A binder for this target must settle against helices that expose greasy leucine, valine and phenylalanine side chains among charged and polar ones. The chemical problem is to cover the nonpolar surface without crowding it or stranding polar groups away from water. The target is a putative XRE family transcriptional regulator from Parvibaculum lavamentivorans, possibly just one domain of it.

Target sequence: MQEGNGKSLIEAVRARKRELGISQLSLAKRLGVSQGHLSKVLSKKALVSDKINGRMLKFLERIEEGEHVTTDQLEQEILSALRESPTFRTLVISALEMHKKA

The starting design is a helical minibinder of 91 residues: MSKIRKRLIIIKRILIIFLKVAEKMAKNLNEDEKENFLDALDELKRVLSVLKKLFKKLAEESPEEKEEAEKQIKDLETAEKKVEKIKKKVQ

This is the structural model for those sequences.
């Protein structure tokens, strides 16, 4: 059992499901797993695989983005892309140069 | 809110130019460049997704902005499809 990590993740997913008022079936569809498999994972009868762990993290990330999307979040995504990807940075610089010439 | 809308449209235009440059770059990538290029396109997808959500929020909150915001959303959906097309060509 992933006591410290898996416990926190499962509880976060449960909390978001409750906040959204969505069914376990709907959550299963969003996570791309069967309802039966999700039931076992949420009741701690099945381990959280790396695949399901990633899908749960994506679910949590997308819901927070959808509920509180702001222009500050857009700025942070662009800044993060510039910091993490030199190629993204090169493409942005090229695009800005072409935009200014128009 | 027209100032916020104008800013988002300018950002969209820059990202579409980004995509045009990326499409040209994709034709001449060597193997060393492919992984970094694909990562950059994934970053663009994340930015496009947030921008699309902002236009959706604008359309929901401002009926007078709805028609224009929906036009911008269509442009962004086209851009997202183009990113996937470019990725398939590189992979």
């Amino acid at each position: 059992m992933q006591e410290g990590n898996g416990k926190s993740l499962i509880e976060a997913v449960r909390a978001r499901k409750r906040e959204l008022g969505i069914s376990q079936l709907s959550l299963a569809k969003r996570l791309g797993v069967s309802q039966g498999h999700l039931s076992k994972v949420l009741s701690k009868k099945a381990l959280v695989s790396d695949k399901i762990n990633g899908r749960m993290l994506k679910f949590l990330e997308r819901i927070e983005e959808g509920e509180h999307v702001t222009t500050d979040q857009l700025e942070q995504e662009i800044l993060s892309a510039l910091r993490e990807s030199p190629t993204f940075r090169t493409l942005v610089i090229s695009a800005l140069e072409m935009h200014k010439k128009a | 809110m027209s100032k916020i809308r104008k800013r988002l449209i300018i950002i969209k235009r820059i990202l579409i130019i980004f995509l045009k440059v990326a499409e040209k770059m994709a034709k001449n990538l060597n193997e060393d460049e492919k992984e970094n290029f694909l990562d950059a396109l994934d970053e663009l997808k994340r930015v496009l997704s947030v921008l699309k959500k902002l236009f959706k929020k604008l359309a929901e909150e401002s009926p007078e902005e709805k028609e224009e915001a929906e036009k911008q959303i269509k442009d962004l959906e086209t851009a997202e499809k183009k990113v996937e097309k470019i990725k398939k060509k590189v992979q």

Every structure and outcome here is computed, and none comes from a laboratory measurement. Each mutant is made from, and compared with, the best design so far, called the template. Swaps are always in the binder.

How should the mutant with Ile4→Glu, Val21→Leu and Leu54→Gly rank against the template?

Result: Far below it in predicted binding, with no reliable bound structure. In the template, helix 1 grazes target Thr71 with Ile4 and meets target Leu91 and Ser94 with Val21. Leu54, on helix 2, covers the target's Val69, Thr70, Thr71 and Leu74. Glycine removes that cover and tends to loosen helices, making it a plausible culprit, though three swaps share the outcome.

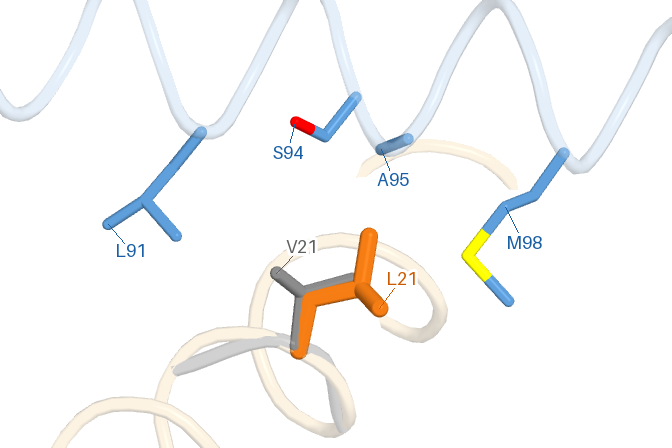
Val21→Leu on the template's pose near target Leu91, Ser94, Ala95 and Met98, with the old side chain gray, the new one orange and target residues blue. The close-ups each come from a single predicted structure, whose polar contacts are dashed; the text goes by what most predictions agree on, which may be fewer bonds.

Is complex formation favoured or disfavoured by Ala22→Arg and Leu54→Met?

Result: Strongly disfavoured in the prediction, which finds no convincing placement. Ala22, on helix 1, lies against target Leu91, an awkward neighbour for a long, charged arginine. Methionine keeps position 54 nonpolar but changes its shape. Either could be responsible.

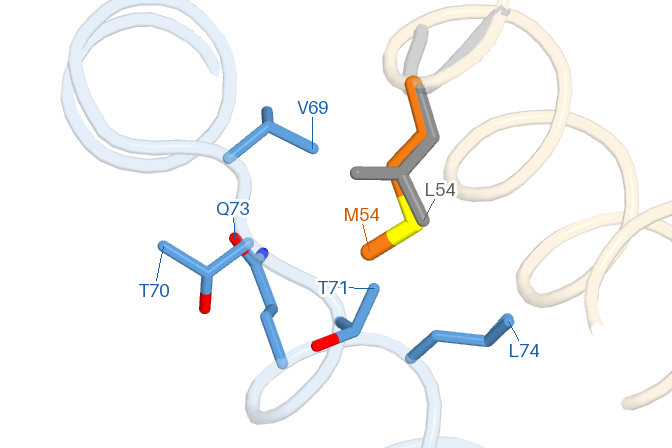
Leu54→Met on the template's pose, beside target Val69, Thr70, Thr71 and Leu74.

Does the mutant with Phe18→Trp and Ala40→Phe bind more tightly than the template?

Result: No, predicted binding is much weaker, and the docking becomes uncertain. Phe18, on helix 1, rests against target Phe88, Leu91 and Val92, while Ala40, on helix 2, touches target Thr87 and Phe88. Both swaps add bulk around the same target ring, so crowding is a reasonable inference.

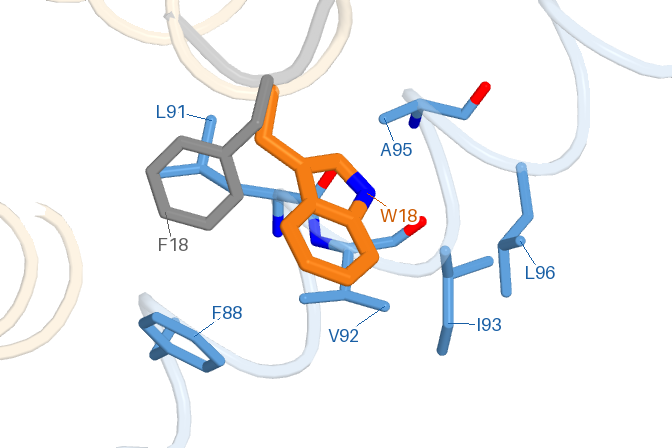
Phe18→Trp on the template's pose, among target Phe88, Leu91, Val92 and Ala95.

Do Phe18→Leu and Leu54→Ile strengthen, weaken or preserve binding?

Result: They weaken it greatly, by this estimate, leaving no dependable model of the complex. Both swaps stay hydrophobic, but leucine offers target Phe88, Leu91 and Val92 less surface than the ring does, and isoleucine branches closer to the backbone at 54. Shape seems to matter at one or both sites.

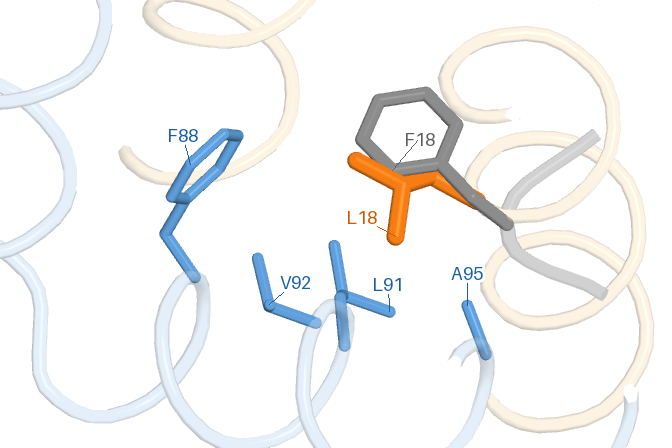
Phe18→Leu with target Phe88, Leu91, Val92 and Ala95.

Where does the mutant with Ile17→Asn, Leu44→Ile and Arg46→Ile stand?

Result: Far behind the template in predicted binding, without a trustworthy pose. Ile17, on helix 1, contacts target Ala95, Met98 and His99. On helix 2, Leu44 only brushes target Phe88, and Arg46 brushes target Glu77. The swaps alter a nonpolar contact, remove a positive charge near an acid and add two β-branched residues to one helix. These effects cannot be separated.

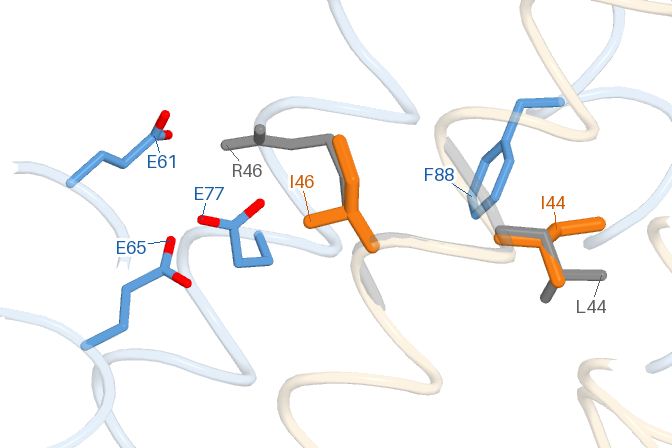
Arg46→Ile and Leu44→Ile on the template's pose, with target Glu77 and Phe88.

Is Phe37→Leu an improvement?

Result: Yes, predicted binding improves, and this mutant becomes the template. Phe37, on helix 2, makes only glancing contact with target Thr87, and leucine lightly touches both Thr87 and Leu91. The smaller side chain may let the helices seat better, but such faint contacts do not fully explain the gain.

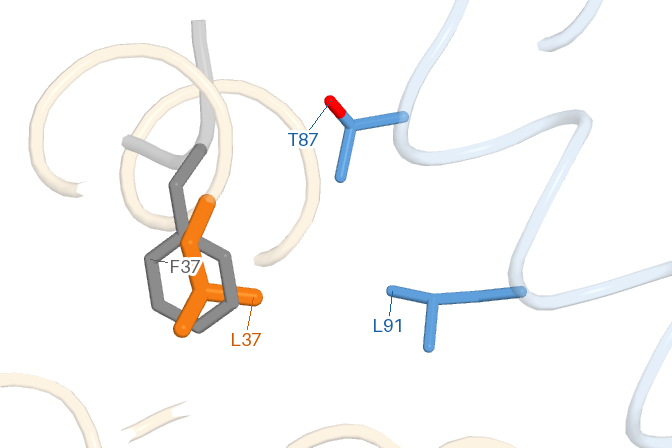
Phe37→Leu near target Thr87 and Leu91.

How should Phe18→Tyr rank?

Result: Far below the template in predicted binding, and no clear binding mode emerges. The only change is a hydroxyl on the ring that meets target Phe88, Leu91 and Val92. That nonpolar patch probably has neither room nor a hydrogen-bond partner for it.

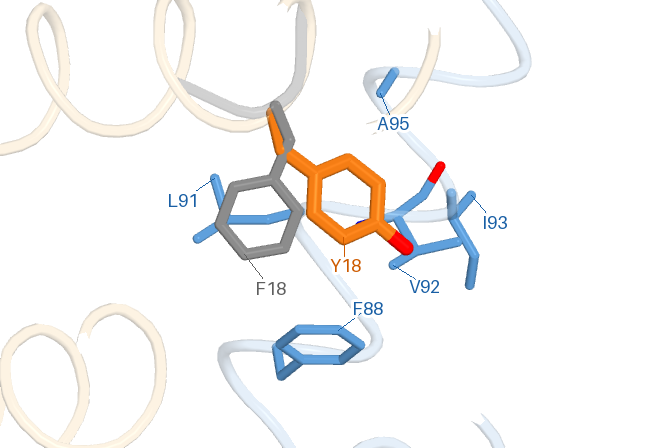
Phe18→Tyr on the template's pose, facing target Phe88, Leu91 and Val92.

Is complex formation favoured or disfavoured by Ile4→Ala and Glu43→Phe?

Result: Favoured in the prediction, and both swaps enter the template. Ala4 gives up a marginal contact with target Thr71. On helix 2, Glu43 lies against target Ala81 and Phe88, and phenylalanine keeps both while reaching Glu84 and Ser85. Replacing an acid with a ring beside the target's own ring is the likelier source of the gain, although it is not tested alone.

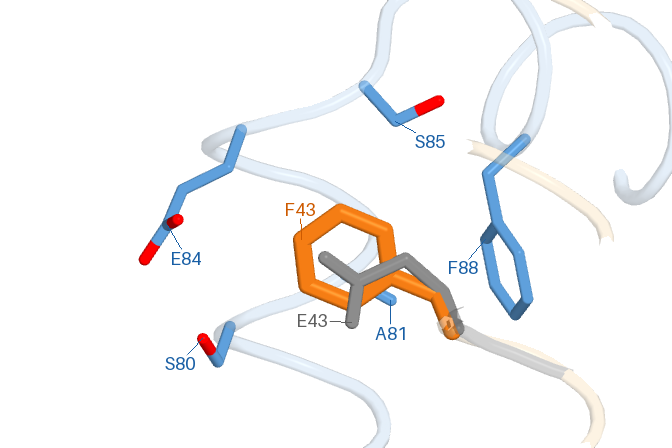
Glu43→Phe, with the old binder laid onto the new pose, beside target Ala81, Glu84, Ser85 and Phe88.

Does the mutant with Val21→Leu, Ala22→Ile and Phe43→Thr bind more tightly?

Result: No, it is expected to bind far more weakly, and its position on the target is unresolved. Two side chains grow where they already meet target Leu91, while threonine is too short to reproduce the ring's reach across target Ala81, Glu84, Ser85 and Phe88. Crowding, lost coverage or both could be at work.

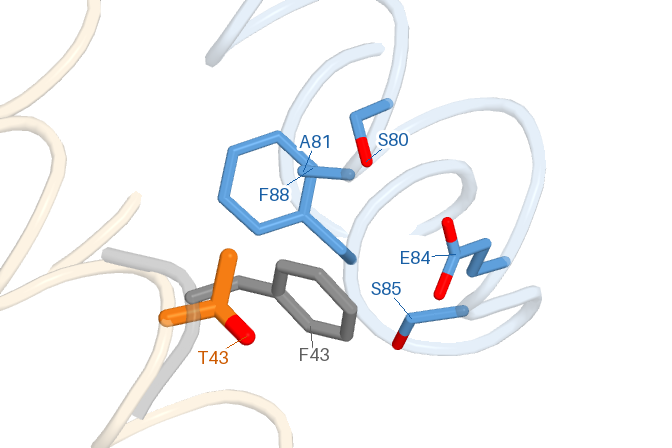
Phe43→Thr on the template's pose, near target Ala81, Glu84, Ser85 and Phe88.

Does Leu48→Met strengthen, weaken or preserve binding?

Result: It weakens binding sharply, by this estimate, and no credible complex forms. Leu48, on helix 2, has no lasting contact with the target, so the interface does not explain the loss. The swap may disturb packing within the binder.

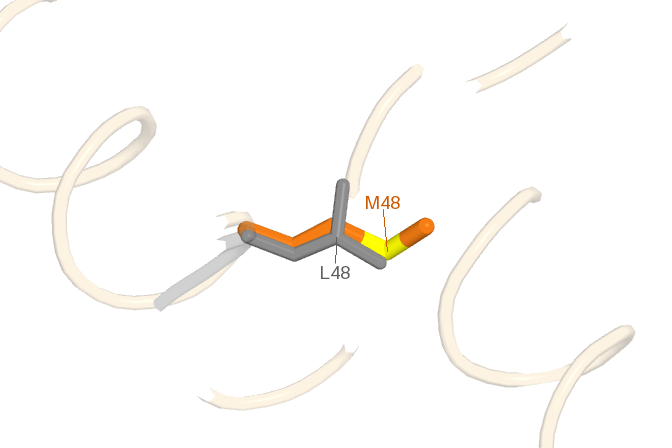
Leu48→Met on the template's pose, with no target residue close enough to draw.

Where does the mutant with Ile10→Phe, Val47→Ile and Lys57→Gln stand?

Result: Ahead in predicted binding, so all three swaps join the template. On helix 1, Phe10 rests against target His99, which isoleucine only skims. On helix 2, Ile47 keeps valine's contacts with target Glu77 and Ile78 and adds Phe88. Gln57 retains the hydrogen bond to the backbone of target Val69, loses the one to Glu67 and now lies against His68. Binder Glu61 also gains a salt bridge with target Arg30. Fuller packing may be what helps, but no single swap can be credited.

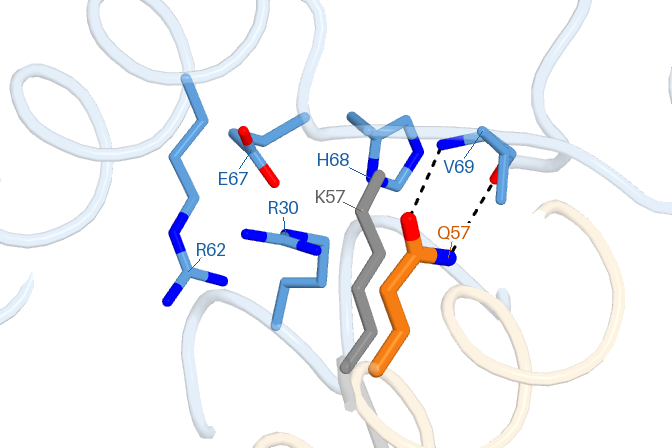
Lys57→Gln with target Arg30, Arg62, Glu67, His68 and Val69.

Is the mutant with Asn36→Asp, Glu64→Gly and Ile73→Val an improvement?

Result: No, predicted binding is on par, and the template stays. Position 36, on helix 2, grazes target Thr87 with either side chain. The other two sit on helix 3 and make no consistent target contact, which fits the lack of effect.

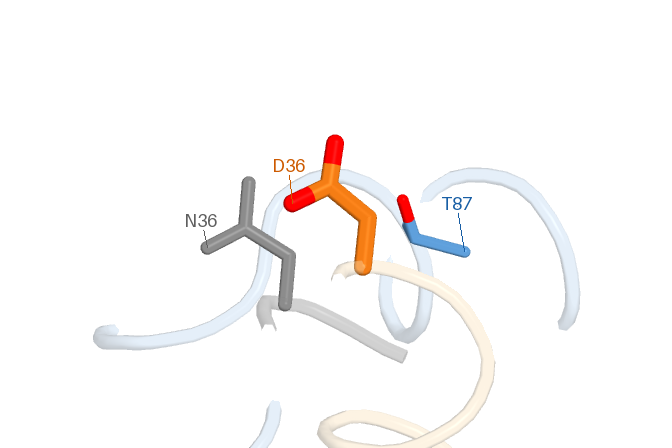
Asn36→Asp beside target Thr87.

How should the mutant with Lys53→Gln and Lys74→Arg rank?

Result: Level with the template in predicted binding, so it is not kept. Lys53, on helix 2, touches target Val69. Glutamine adds contacts with target Gly66 and Glu67, including a hydrogen bond to the latter's backbone, but the bridge from binder Glu61 to target Arg30 disappears. Gain and loss may cancel. Binder position 74, on helix 3, stays clear of the target.

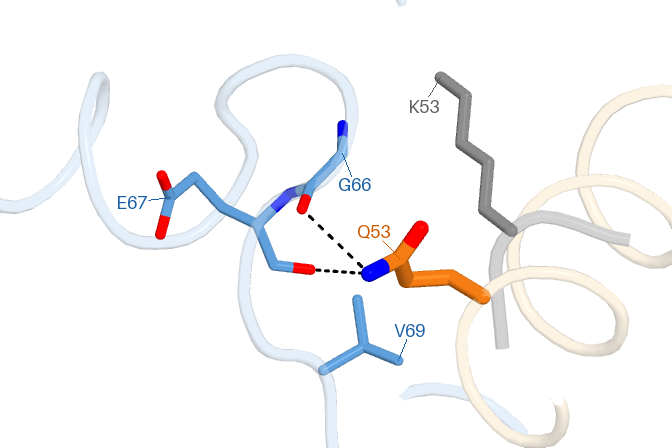
Lys53→Gln with target Gly66, Glu67 and Val69.

Is complex formation favoured or disfavoured by Ile17→Asn and Val21→Ala?

Result: Neither, in the prediction, and the template stands. Asn17 loses target His99 but keeps Ala95 and Met98 and hydrogen-bonds to the Ala95 backbone. Ala21 largely withdraws from target Leu91 and Ser94, while binder Lys20 and Met25 pick up target Met98 and Thr87, respectively, perhaps compensating. Asparagine can therefore be accommodated at 17, which casts doubt on its part in the earlier loss.

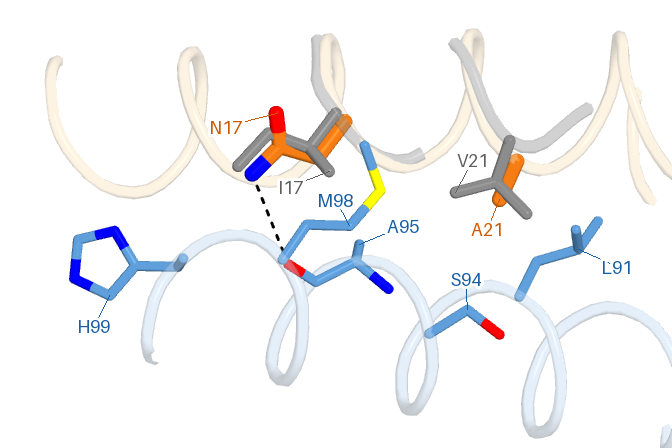
Ile17→Asn and Val21→Ala with target Leu91, Ser94, Ala95, Met98 and His99.

Does the mutant with Phe43→Leu and Glu60→Met bind more tightly?

Result: No, predicted binding is essentially unchanged, and neither swap is adopted. Leu43 holds target Ala81 and Phe88 but lets go of Glu84 and Ser85. Met60, on helix 2, gives up a salt bridge to target Arg62, and the bridge from binder Glu61 to target Arg30 also goes. A sizeable nonpolar group seems sufficient at 43, and the bridges look dispensable.

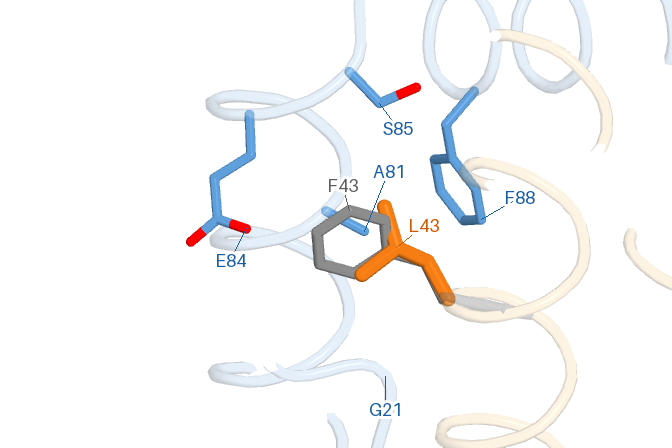
Phe43→Leu, with the old binder laid onto the new pose, near target Ala81, Glu84, Ser85 and Phe88.

Do Phe18→Met and Asn36→Tyr strengthen, weaken or preserve binding?

Result: They preserve it, by this estimate, without displacing the template. Met18 keeps the ring's contacts with target Phe88, Leu91 and Val92 and adds Ala95. Tyr36, like asparagine, only skirts target Thr87. Position 18 need not be aromatic, then. Flexible methionine may mould itself to the patch better than branched leucine or the larger rings, although only tyrosine is tested alone.

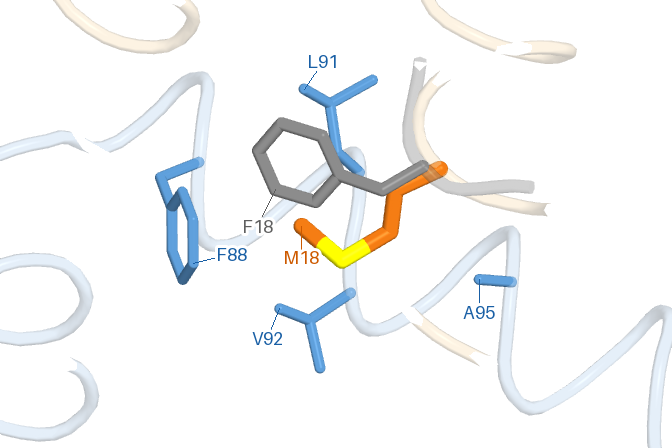
Phe18→Met among target Phe88, Leu91, Val92 and Ala95.

Where does the mutant with Ile17→Leu and Glu60→Lys stand?

Result: Level in predicted binding, so the template is unchanged. Leu17 meets the same target Ala95, Met98 and His99 as isoleucine. Reversing the charge at 60 breaks the bridge to target Arg62, and binder Glu61 again loses target Arg30. These ion pairs probably contribute little, perhaps because water competes for them.

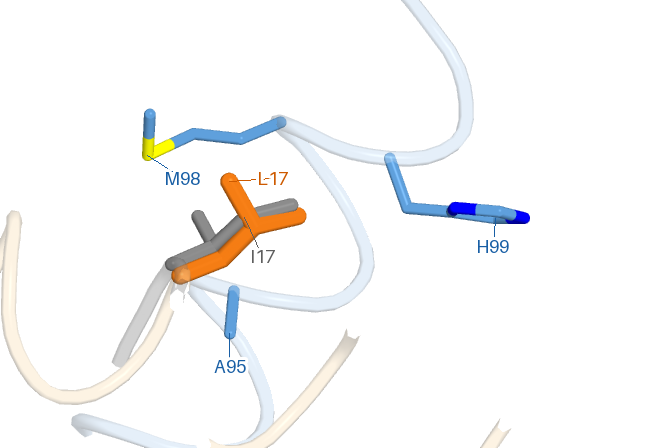
Ile17→Leu with target Ala95, Met98 and His99.

Is the mutant with Ala40→Val and Glu65→Asp an improvement?

Result: No, it is a large step backward in predicted binding, with no well-defined complex. Glu65, on helix 3, does not regularly touch the target, whereas Ala40 sits against target Thr87 and Phe88. Valine's two extra methyl groups may prevent that close approach.

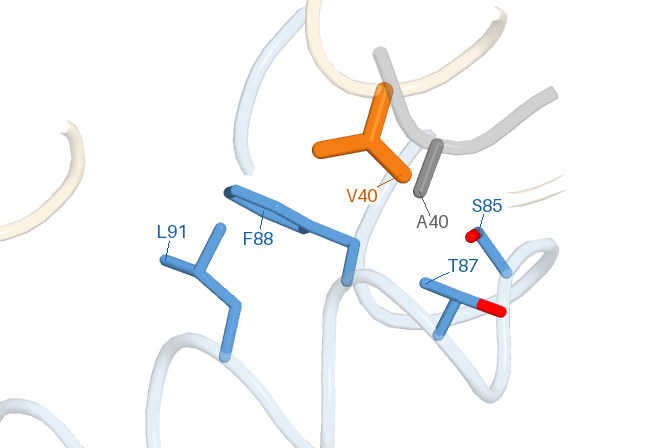
Ala40→Val on the template's pose, beside target Ser85, Thr87, Phe88 and Leu91.

How should the mutant with Ala40→Ile and Glu60→Met rank?

Result: Far below the template in predicted binding, again without a secure placement. Met60 is tolerated in an earlier mutant despite losing target Arg62, so suspicion falls on Ile40. Phenylalanine, valine and isoleucine at 40 all accompany large losses, suggesting very little room against target Thr87 and Phe88.

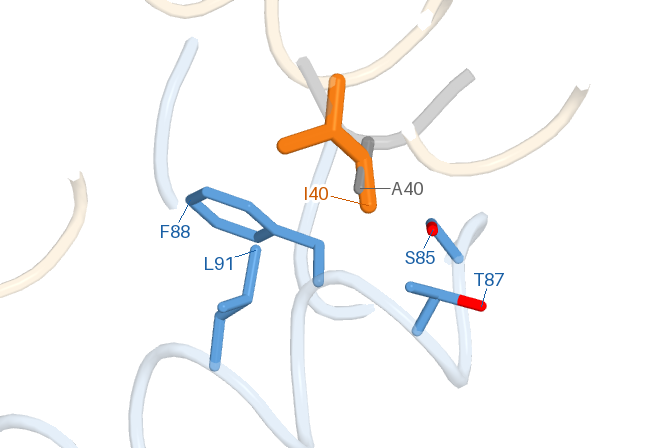
Ala40→Ile on the template's pose, beside target Ser85, Thr87, Phe88 and Leu91.

The best design overall carries Ile4→Ala, Ile10→Phe, Phe37→Leu, Glu43→Phe, Val47→Ile and Lys57→Gln. It is predicted to bind far better than the starting design, with a confidently modelled interface.

Final sequence: MSKARKRLIFIKRILIIFLKVAEKMAKNLNEDEKENLLDALDFLKRILSVLKKLFKQLAEESPEEKEEAEKQIKDLETAEKKVEKIKKKVQ

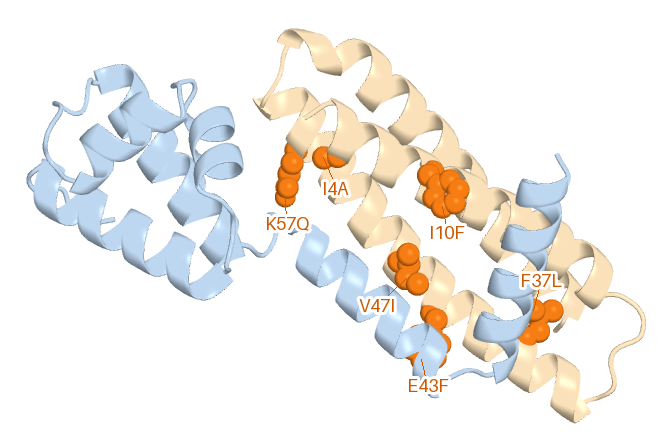
The final complex, with the target pale blue, the binder pale orange and side chains that differ from the start as orange spheres.

The predictions favour a binder whose first two helices fit closely around target Phe88 and Leu91. They call for phenylalanine or methionine at 18, phenylalanine or leucine at 43, isoleucine at 47, leucine at 37 and small side chains at 21, 22 and, especially, 40. Toward one end, Phe10 and Ile14 cover target His99, while neighbouring position 17 accepts some variety. Toward the other, Val50, Leu51 and Leu54 cover target Leu74, and Gln57 hydrogen-bonds to the backbone of target Val69. The salt bridges from positions 60 and 61 appear optional.

The clearest swaps to avoid are Phe18→Tyr and Leu48→Met, each predicted to be very damaging alone. Added bulk at 21, 22 or 40 and replacement of Leu54 also look unfavourable, though that evidence comes from combined swaps. Above all, the predictions favour nonpolar side chains sized to the space available.